Engineer: The target is a bacterial protein containing a DUF1987 domain, with this sequence: MEPIHREATTSTPTIHFDPVQHVLQISGESYPENAIAYYAPLIDALSTYLGEPAANLTIKLNVRYLNTSSVKSLMDIFDIADEAHRRGQTVEVYWYHDIDDDRSLQIAEEFSEDLTLPFHTEALSNGNTV
The starting binder is a nanobody, a single antibody domain of 118 residues: QVQLQESGGGLVQAGGSLRLSCAGSGRTSDIFRYAWFRQAPGKEREFVSSINWISGSAVYRDSVKGRFTIARDNAANAVYLQMNSLKPEDTAVYYCAAREFGSGDYYWGQGTQVTVSS

Folding the sequences together gives this model.
Amino acid sequence: MEPIHREATTSTPTIHFDPVQHVLQISGESYPENAIAYYAPLIDALSTYLGEPAANLTIKLNVRYLNTSSVKSLMDIFDIADEAHRRGQTVEVYWYHDIDDDRSLQIAEEFSEDLTLPFHTEALSNGNTV
Amino acid sequence: QVQLQESGGGLVQAGGSLRLSCAGSGRTSDIFRYAWFRQAPGKEREFVSSINWISGSAVYRDSVKGRFTIARDNAANAVYLQMNSLKPEDTAVYYCAAREFGSGDYYWGQGTQVTVSS
């Protein structure tokens, strides 16, 4: 499976998907004009990758802003991950947020409310990244 | 900005069923989650169930799981709580609540009384 690497733009996040290292990283802000088209390749790749019963995944997020359409796309990503977790695959989420901004934490709590996979929130104080 | 109107409360015998309704009006287009809470006399308000308005995924407190079902009707902008196998300890005022994505604050209805007699 080919990795996905997307550099951030003004309106889209950095995305790194590495199927060899079993990690998906998303960081920055997301308000693309067409979130469905922007996220479709990633969503298709994740569906294929986690379709393999032995596949594991760690999802790492450092997201500060999401428009409504990006929220829906990220819900789809988390649902794919959660379904794999319910099938017995090792899938977990780490959500990183700045220590002094509760809005990102509230966003994480909103997503985690419907999920069964391990979902961890971690405050960043010194600009640490994943 | 968002108004919530509950209905369907009343008196019911233990083991009976009741269906609560919550109609939302006003600026409801940004609501991401609806929830039911309840408060018995002298107790703290407690979570009962919630539903993600977009996906339809539901969450339940353990003590009602298997007995209560939350449902949505997007076209009617309404949320329901079907309560089966009711027990006297389910007696409370039931509140409909709603919140926008990422908000820490709920909009609240006025509440509807549910009384379960033994």
């Amino acid at each position: 499976m080919e990795p996905i690497h997307r550099e951030a733009t003004t309106s889209t996040p950095t995305i790194h998907f590495d199927p060899v290292q079993h990690v998906l990283q998303i960081s920055g802000e997301s308000y693309p004009e067409n979130a469905i088209a922007y996220y479709a390749p990633l969503i298709d790749a994740l569906s294929t990758y986690l379709g393999e019963p032995a596949a594991n995944l760690t999802i790492k997020l450092n997201v500060r802003y999401l428009n409504t359409s990006s929220v829906k796309s990220l819900m789809d990503i988390f649902d794919i991950a959660d379904e794999a977790h319910r099938r017995g695959q090792t899938v977990e989420v780490y959500w990183y947020h700045d220590i002094d901004d509760d809005r990102s934490l509230q966003i994480a709590e909103e997503f985690s409310e419907d999920l069964t996979l391990p979902f961890h929130t971690e405050a960043l104080s010194n600009g640490n990244t994943v | 900005q968002v108004q919530l109107q509950e209905s369907g409360g009343g008196l019911v015998q233990a083991g009976g069923s009741l269906r609560l309704s919550c109609a939302g009006s006003g600026r409801t287009s940004d609501i991401f989650r609806y929830a039911w809470f309840r408060q018995a006399p002298g107790k703290e308000r407690e979570f009962v169930s919630s539903i993600n308005w977009i996906s339809g995924s539901a969450v339940y407190r353990d003590s009602v799981k298997g007995r209560f079902t939350i449902a949505r009707d997007n076209a009617a902008n309404a949320v329901y709580l079907q309560m089966n196998s009711l027990k006297p300890e389910d007696t409370a005022v039931y509140y409909c609540a709603a919140r926008e994505f990422g908000s820490g604050d709920y909009y609240w209805g006025q509440g509807t009384q549910v009384t379960v007699s033994s």
Residues in both are numbered straight along the chain, with no antibody scheme. Where does the nanobody sit?

Analyst: Mostly on helices. One stretch of the target supplies V71, K72, M75, D79, D82 and R86; another runs from D102 to D114, with L115 in the loop just after it. The surface is rich in acids (D79, D82, D102, E109, E110, E113, D114), with a greasy patch around V71, M75, I107 and F111 and a few basic residues, including R86 and R103. Everything here, structures and outcomes alike, is computed by a model; nothing is measured in a laboratory.

Engineer: And what does the starting nanobody do there?

Analyst: In CDR1, its F32 lies against the target's M75 and E110, while its R33 forms salt bridges with E110 and D114. In CDR2, N52 hydrogen-bonds to D114, I54 rests on M75, and S57 sits against D114. In CDR3, R99 forms salt bridges with E110 and E113, F101 fills the patch made by V71, I107, E110 and F111, and the backbone of G102 hydrogen-bonds to E110.

Engineer: Take S57K first. That CDR2 serine touches only D114. What does the mutation do?

Analyst: Predicted affinity is much higher, and K57 is carried forward in the current lead. The lysine still lies against the target's D114 and adds a salt bridge with D79. It also comes close to R86, a like charge, but the surrounding acids probably outweigh that. The binder's F32 gains contact with V71 as well.

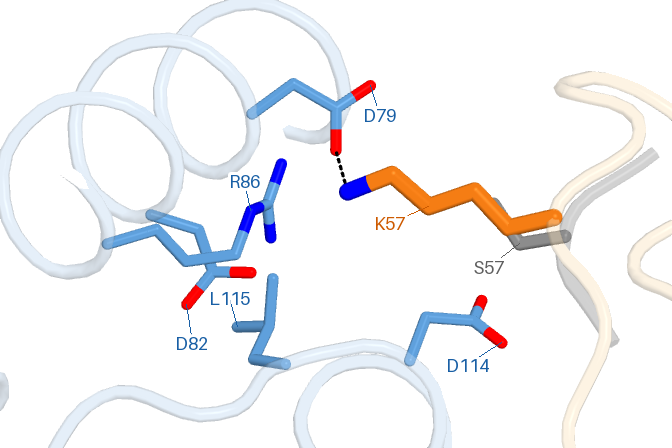
S57K in close-up, with the old side chain gray, the new one orange and the target's D79, D82, R86, D114 and L115 blue. Each close-up shows one of several predicted models, with close polar atoms joined by dashes; the text goes by what most predictions agree on, which may be fewer bonds.

Engineer: Next is S103D, in CDR3. The serine there only grazes the target's E110.

Analyst: Predicted affinity is essentially unchanged, so the current lead stays as it is. D103 makes only marginal contact with the target's R103 and E110. One is basic and the other acidic, so attraction and repulsion may roughly cancel.

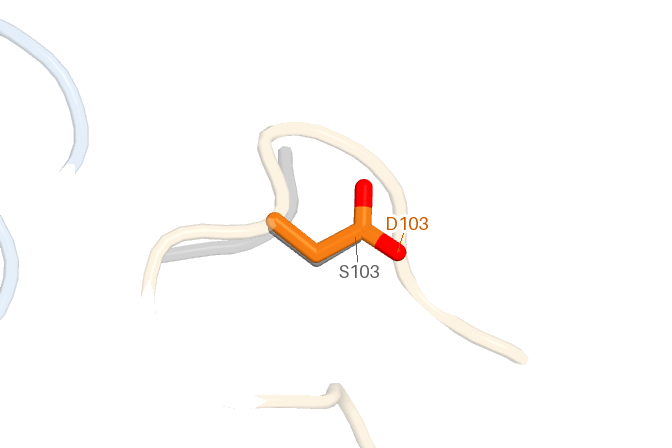
S103D in close-up, with no target residue close enough to be drawn.

Engineer: What about R33H? In the current lead, R33 pairs with E110 and D114, and its side chain also hydrogen-bonds to the backbone of E110.

Analyst: A large predicted loss; R33 stays. The model finds no trustworthy placement for H33, so its new contacts can't be read. What is at stake is clear from the old ones: two salt bridges, a hydrogen bond and contact with E113. Histidine is shorter and usually carries little positive charge, so it is probably a poor substitute among these acids.

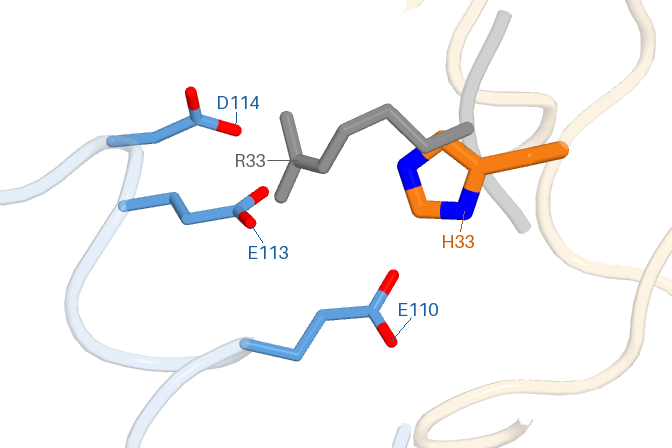
R33H in close-up, with the target's E110, E113 and D114.

Engineer: N52H, then. N52 is the CDR2 residue that hydrogen-bonds to the target's D114.

Analyst: Predicted affinity is much lower, and the mutation is dropped. Again the histidine has no reliable modelled position, so the fate of the D114 hydrogen bond is unknown. Histidine is bulkier than asparagine, and the extra size may be hard to accommodate.

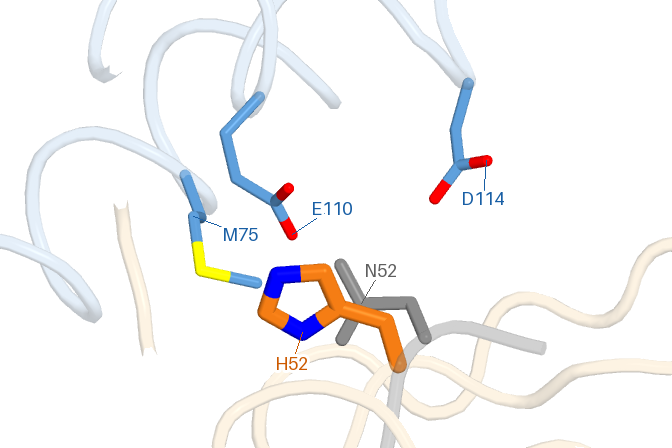
N52H in close-up, with the target's M75, E110 and D114.

Engineer: Now a double mutant, E100D/S103D. E100 is a CDR3 acid that lightly touches the target's E110.

Analyst: This one brings a plain predicted loss, and neither mutation is kept. D100 still only brushes E110, and the backbones of F101 and G102 even gain hydrogen bonds to the target's R103. The contacts therefore don't explain the drop. Since S103D alone is neutral on this same lead, the loss appears only once E100D is added.

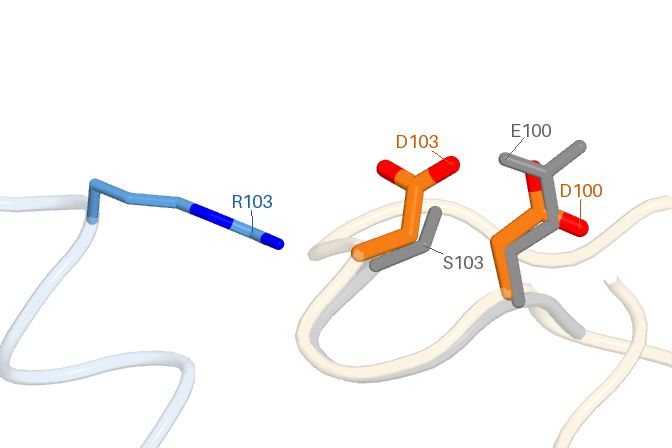
S103D and E100D in close-up, with the target's R103.

Engineer: V59N/F101G touches two places: V59 in CDR2, at the edge of E113 and D114, and F101 in CDR3, on the greasy patch.

Analyst: Predicted affinity falls a long way, and the current lead is unchanged. Neither new residue is placed reliably. Glycine has no side chain to cover V71, I107 and F111, which is a likely contributor, but V59N changes at the same time and the two can't be separated.

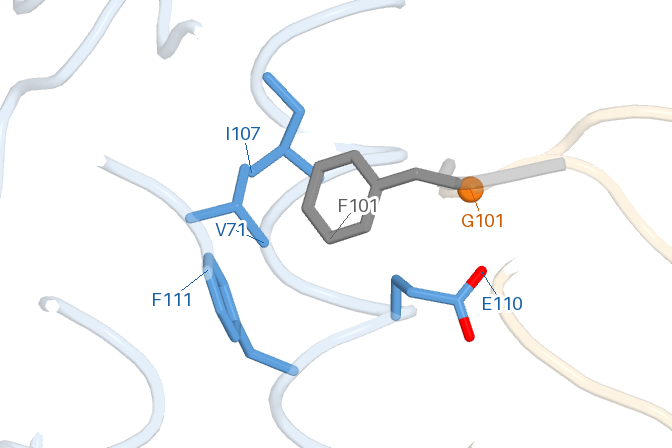
F101G in close-up, the mutant laid onto the earlier design's pose, with the target's V71, I107, E110 and F111.

Engineer: The next mutant is W53R/R99K/G104R. W53 and G104 have no steady contact with the target, while R99 pairs with E110 and E113.

Analyst: Predicted affinity is higher, and all three mutations join the current lead. K99 keeps both of R99's salt bridges. R104 is the visible newcomer: it pairs with the target's D102 and E109 and lies against Q106. R53 still finds no steady contact. A new positive charge beside two acids is a plausible source of the gain, though the three mutations are never tested apart here.

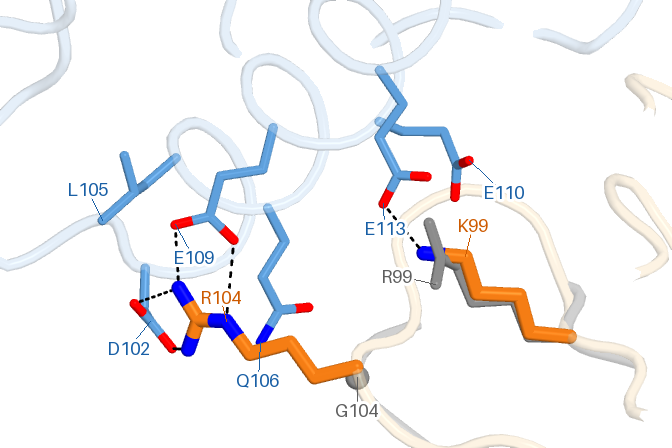
R99K and G104R in close-up, with the target's D102, L105, Q106, E109, E110 and E113.

Engineer: Back to position 52 with N52K. Does a positive charge next to D114 help?

Analyst: No, there is a large predicted loss, and N52 stays. The lysine has no dependable modelled position. Lysine and histidine are both larger than asparagine, and both fail here, so a limit on size would fit the two results. Charge alone clearly doesn't rescue the position.

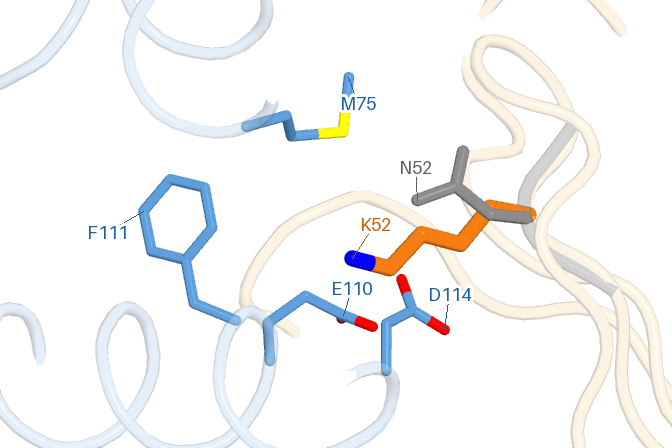
N52K in close-up, the mutant laid onto the earlier design's pose, with the target's M75, E110, F111 and D114.

Engineer: S103Y/R104I alters two neighbors in CDR3, including the recently added arginine.

Analyst: Predicted affinity is much lower, so S103 and R104 remain. I104 loses the salt bridges with the target's D102 and E109 and merely grazes Q106. Y103 makes only marginal contact with R103 and E110. Farther away, K57 loses a salt bridge with D82 and a hydrogen bond to the backbone of D114, and F32 loses V71. An uncharged isoleucine can't pair with acids, which probably hurts, but tyrosine's share is unknown.

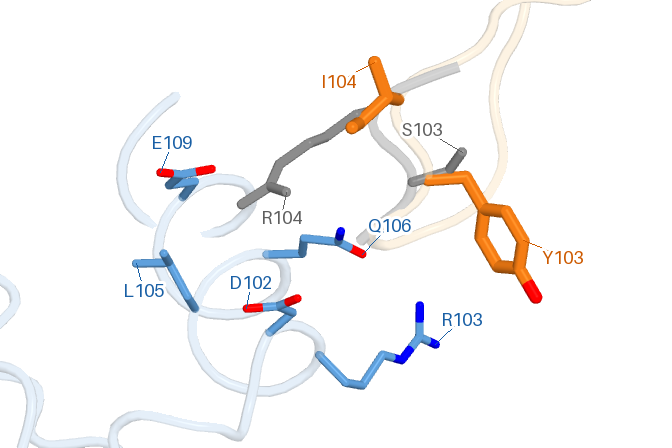
R104I and S103Y in close-up, with the target's D102, R103, L105, Q106 and E109.

Engineer: K57S/S103V puts the original serine back at 57 and a valine at 103.

Analyst: A large predicted loss, and K57 stays in the current lead. The lysine's salt bridges with the target's D79 and D82 disappear, leaving S57 resting on D114. V103 only skims R103, Q106 and E110. Losing the charge at 57 is the likelier cause, given the gain when lysine first arrives, but the valine may contribute.

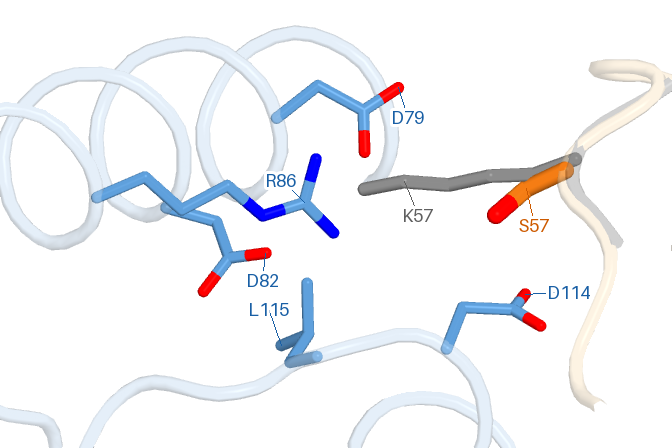
K57S in close-up, with the target's D79, D82, R86, D114 and L115.

Engineer: The triple mutant V59D/F101L/S103T comes next. Leucine is still greasy, so how does it compare with F101?

Analyst: Predicted affinity drops sharply, and none of the three is kept. L101 still covers the target's V71, I107 and E110 but loses F111. T103 gains a backbone hydrogen bond to Q106, while D59 has no steady contact. F32 also loses V71, R33 loses its packing against E113, and K57 loses D82. Leucine is smaller and not aromatic, and D59 adds negative charge near acids; either could matter.

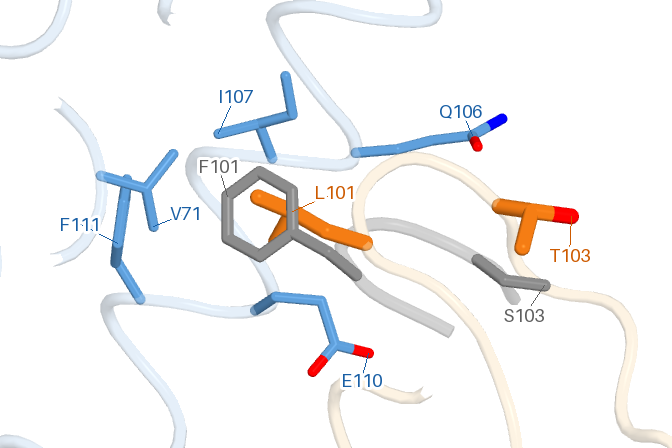
F101L and S103T in close-up, with the target's V71, Q106, I107, E110 and F111.

Engineer: R33Y/E100D/G102I changes CDR1 and CDR3 together. G102 is the glycine whose backbone hydrogen-bonds to E110.

Analyst: Predicted affinity is far lower, and the current lead stands. None of the three new residues has a reliable modelled position. Tyrosine lacks the positive charge that R33 uses with E110, E113 and D114, which fits the earlier failure of histidine. How much E100D and G102I add can't be told.

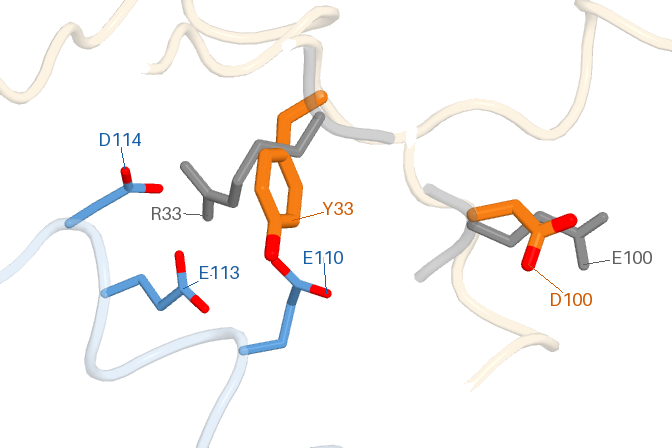
R33Y and E100D in close-up, the mutant laid onto the earlier design's pose, with the target's E110, E113 and D114.

Engineer: Position 102 comes up again in G102E/Y106H. Y106 lightly touches the target's E113.

Analyst: Another large predicted loss, so both original residues stay. E102 lies against the target's R103 and I107, but the backbone hydrogen bond to E110 is gone. H106 has no steady contact. Adding a negative charge to such an acidic region is probably unfavorable, though Y106H may also play a part.

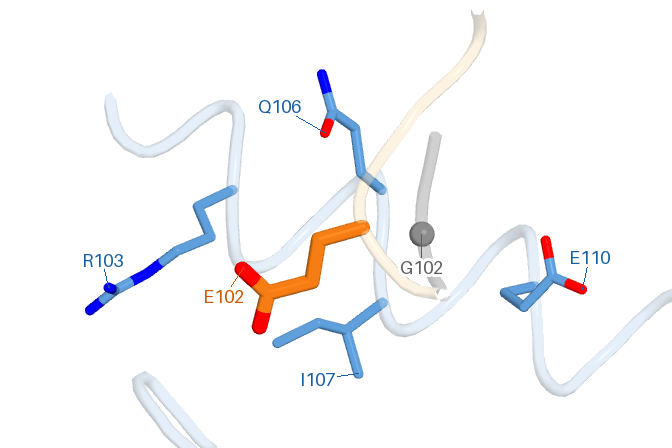
G102E in close-up, with the target's R103, Q106, I107 and E110.

Engineer: F32H/V59G/F101L changes both of the binder's main aromatic contacts.

Analyst: Predicted affinity is much lower, and nothing is carried forward. H32 keeps E110 but loses V71 and M75, and L101 again loses F111. R104 gains a backbone hydrogen bond to Q106, yet K57 loses its salt bridge with D82. Less greasy coverage is a reasonable explanation, shared among mutations that can't be told apart.

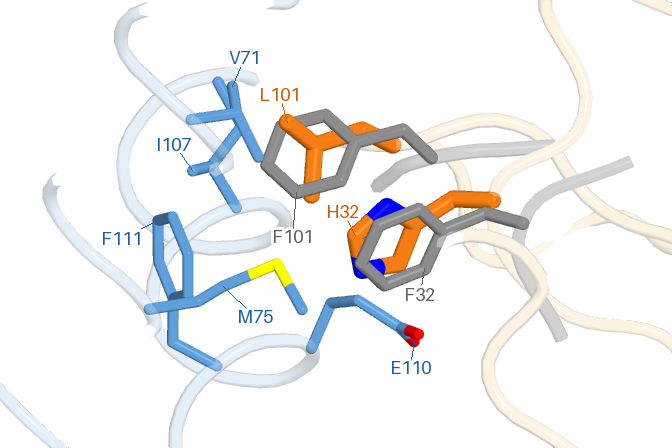
F101L and F32H in close-up, with the target's V71, M75, I107, E110 and F111.

Engineer: S50N/S103D pairs a CDR2 serine that has no steady contact with the aspartate already seen at 103.

Analyst: Predicted affinity is higher, and both mutations enter the current lead. N50 hydrogen-bonds to the target's E113, and D103 now forms a salt bridge with the target's R103. There is a cost: F32 loses V71, and K57 loses both D82 and its hydrogen bond to the backbone of D114. S103D is neutral on an earlier lead, so N50, the changed surroundings or the pairing may matter; the credit stays open.

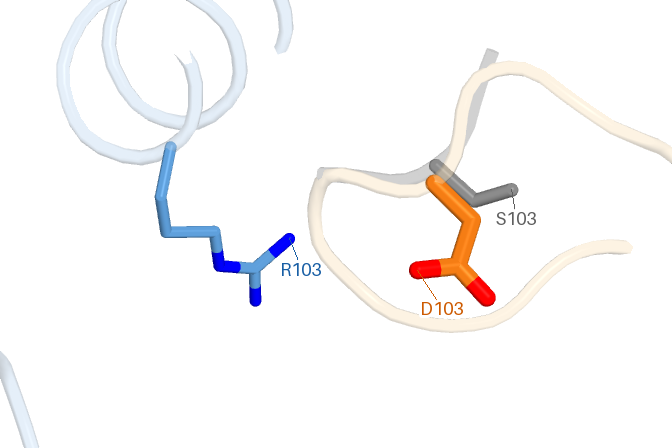
S103D in close-up, with the target's R103.

Engineer: What happens with F101Q/D103Q/R104L, three changes in CDR3?

Analyst: A large predicted loss; the current lead keeps F101, D103 and R104. The new residues have no trustworthy positions. The mutant swaps an aromatic side chain for a polar one and removes two charges that pair with the target, D103 with R103 and R104 with D102 and E109. Any of these may weaken the interface.

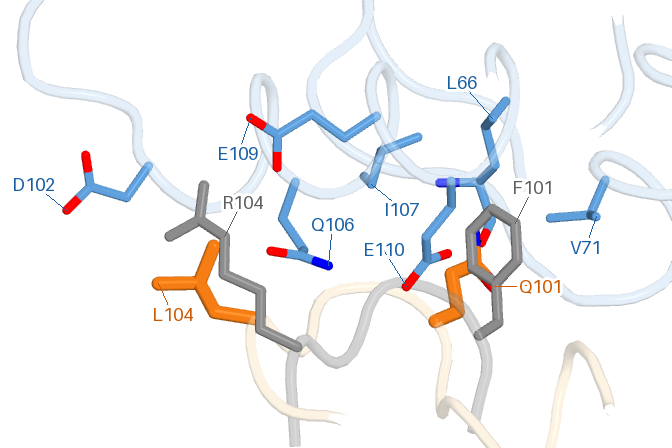
F101Q and R104L in close-up, with the target's L66, V71, D102, Q106, I107, E109 and E110.

Engineer: And F32P/R33Q/I54D? I54 lies against the target's K72 and M75.

Analyst: Predicted affinity is far lower, and all three original residues stay. Once more the model can't place the replacements with confidence. Glutamine lacks R33's charge, and proline and aspartate give up greasy contact with M75. The blame can't be divided.

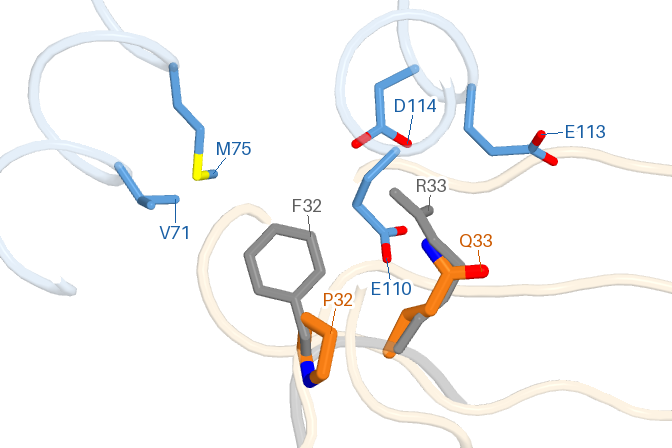
R33Q and F32P in close-up, the mutant laid onto the earlier design's pose, with the target's V71, M75, E110, E113 and D114.

Engineer: K57S/D103S/R104G returns three positions to their starting residues. How does that compare?

Analyst: There is a plain predicted loss, and the three charged residues stay. K57's salt bridge with D79, D103's with the target's R103, and R104's with D102 and E109 all vanish, as does the backbone hydrogen bond from F101 to R103. Losing that much charge pairing probably explains the drop, without ranking the three.

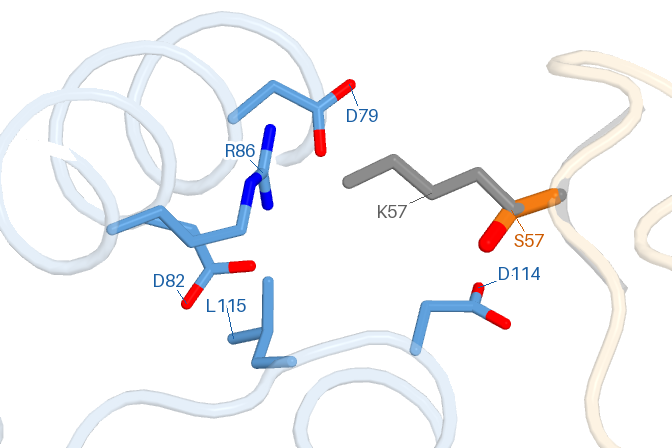
K57S in close-up, with the target's D79, D82, R86, D114 and L115.

Engineer: So which design ends up on top?

Analyst: The one completed by S50N/S103D. It differs from the start by S50N, W53R, S57K, R99K, S103D and G104R, and its predicted affinity is far higher than the starting design's. Its sequence is: QVQLQESGGGLVQAGGSLRLSCAGSGRTSDIFRYAWFRQAPGKEREFVSNINRISGKAVYRDSVKGRFTIARDNAANAVYLQMNSLKPEDTAVYYCAAKEFGDRDYYWGQGTQVTVSS

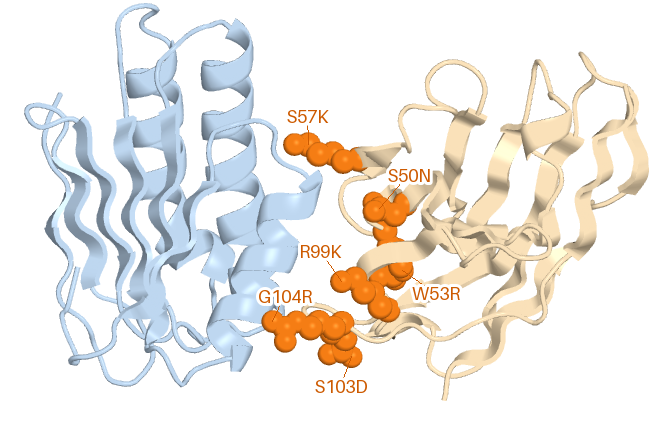
The whole final complex, with the target pale blue, the binder pale orange and the side chains that differ from the start shown as orange spheres.

Engineer: What does this target want from a binder?

Analyst: The predictions favor positive charge aimed at its acids. R33 is the firmest case: histidine alone fails badly, and tyrosine and glutamine fail in combinations. K57 brings a large gain by itself, and both mutants that remove it lose. At 99, arginine and lysine both pair with the acids. R104 arrives in a winning trio, and isoleucine, leucine and glycine there all appear in losing mutants.

Greasy contact matters too. The predictions favor phenylalanine at 101, over V71, I107 and F111; glycine, leucine and glutamine all sit in losing mutants, though never alone. F32 and I54 look worth keeping on similar but thinner evidence.

Some positions seem to need something small. N52 is best left alone, since histidine and lysine each fail there singly. G102 is probably best kept as glycine, with isoleucine and glutamate seen only in losing combinations.

Negative charge needs a basic partner. D103 finds one in the target's R103, but its benefit appears only alongside N50. Elsewhere, avoid adding acids to this acidic surface, and avoid trading away charged or aromatic contacts. V59 is best left unchanged for now, though its role is never isolated, and R53 shows no contact that would explain a benefit.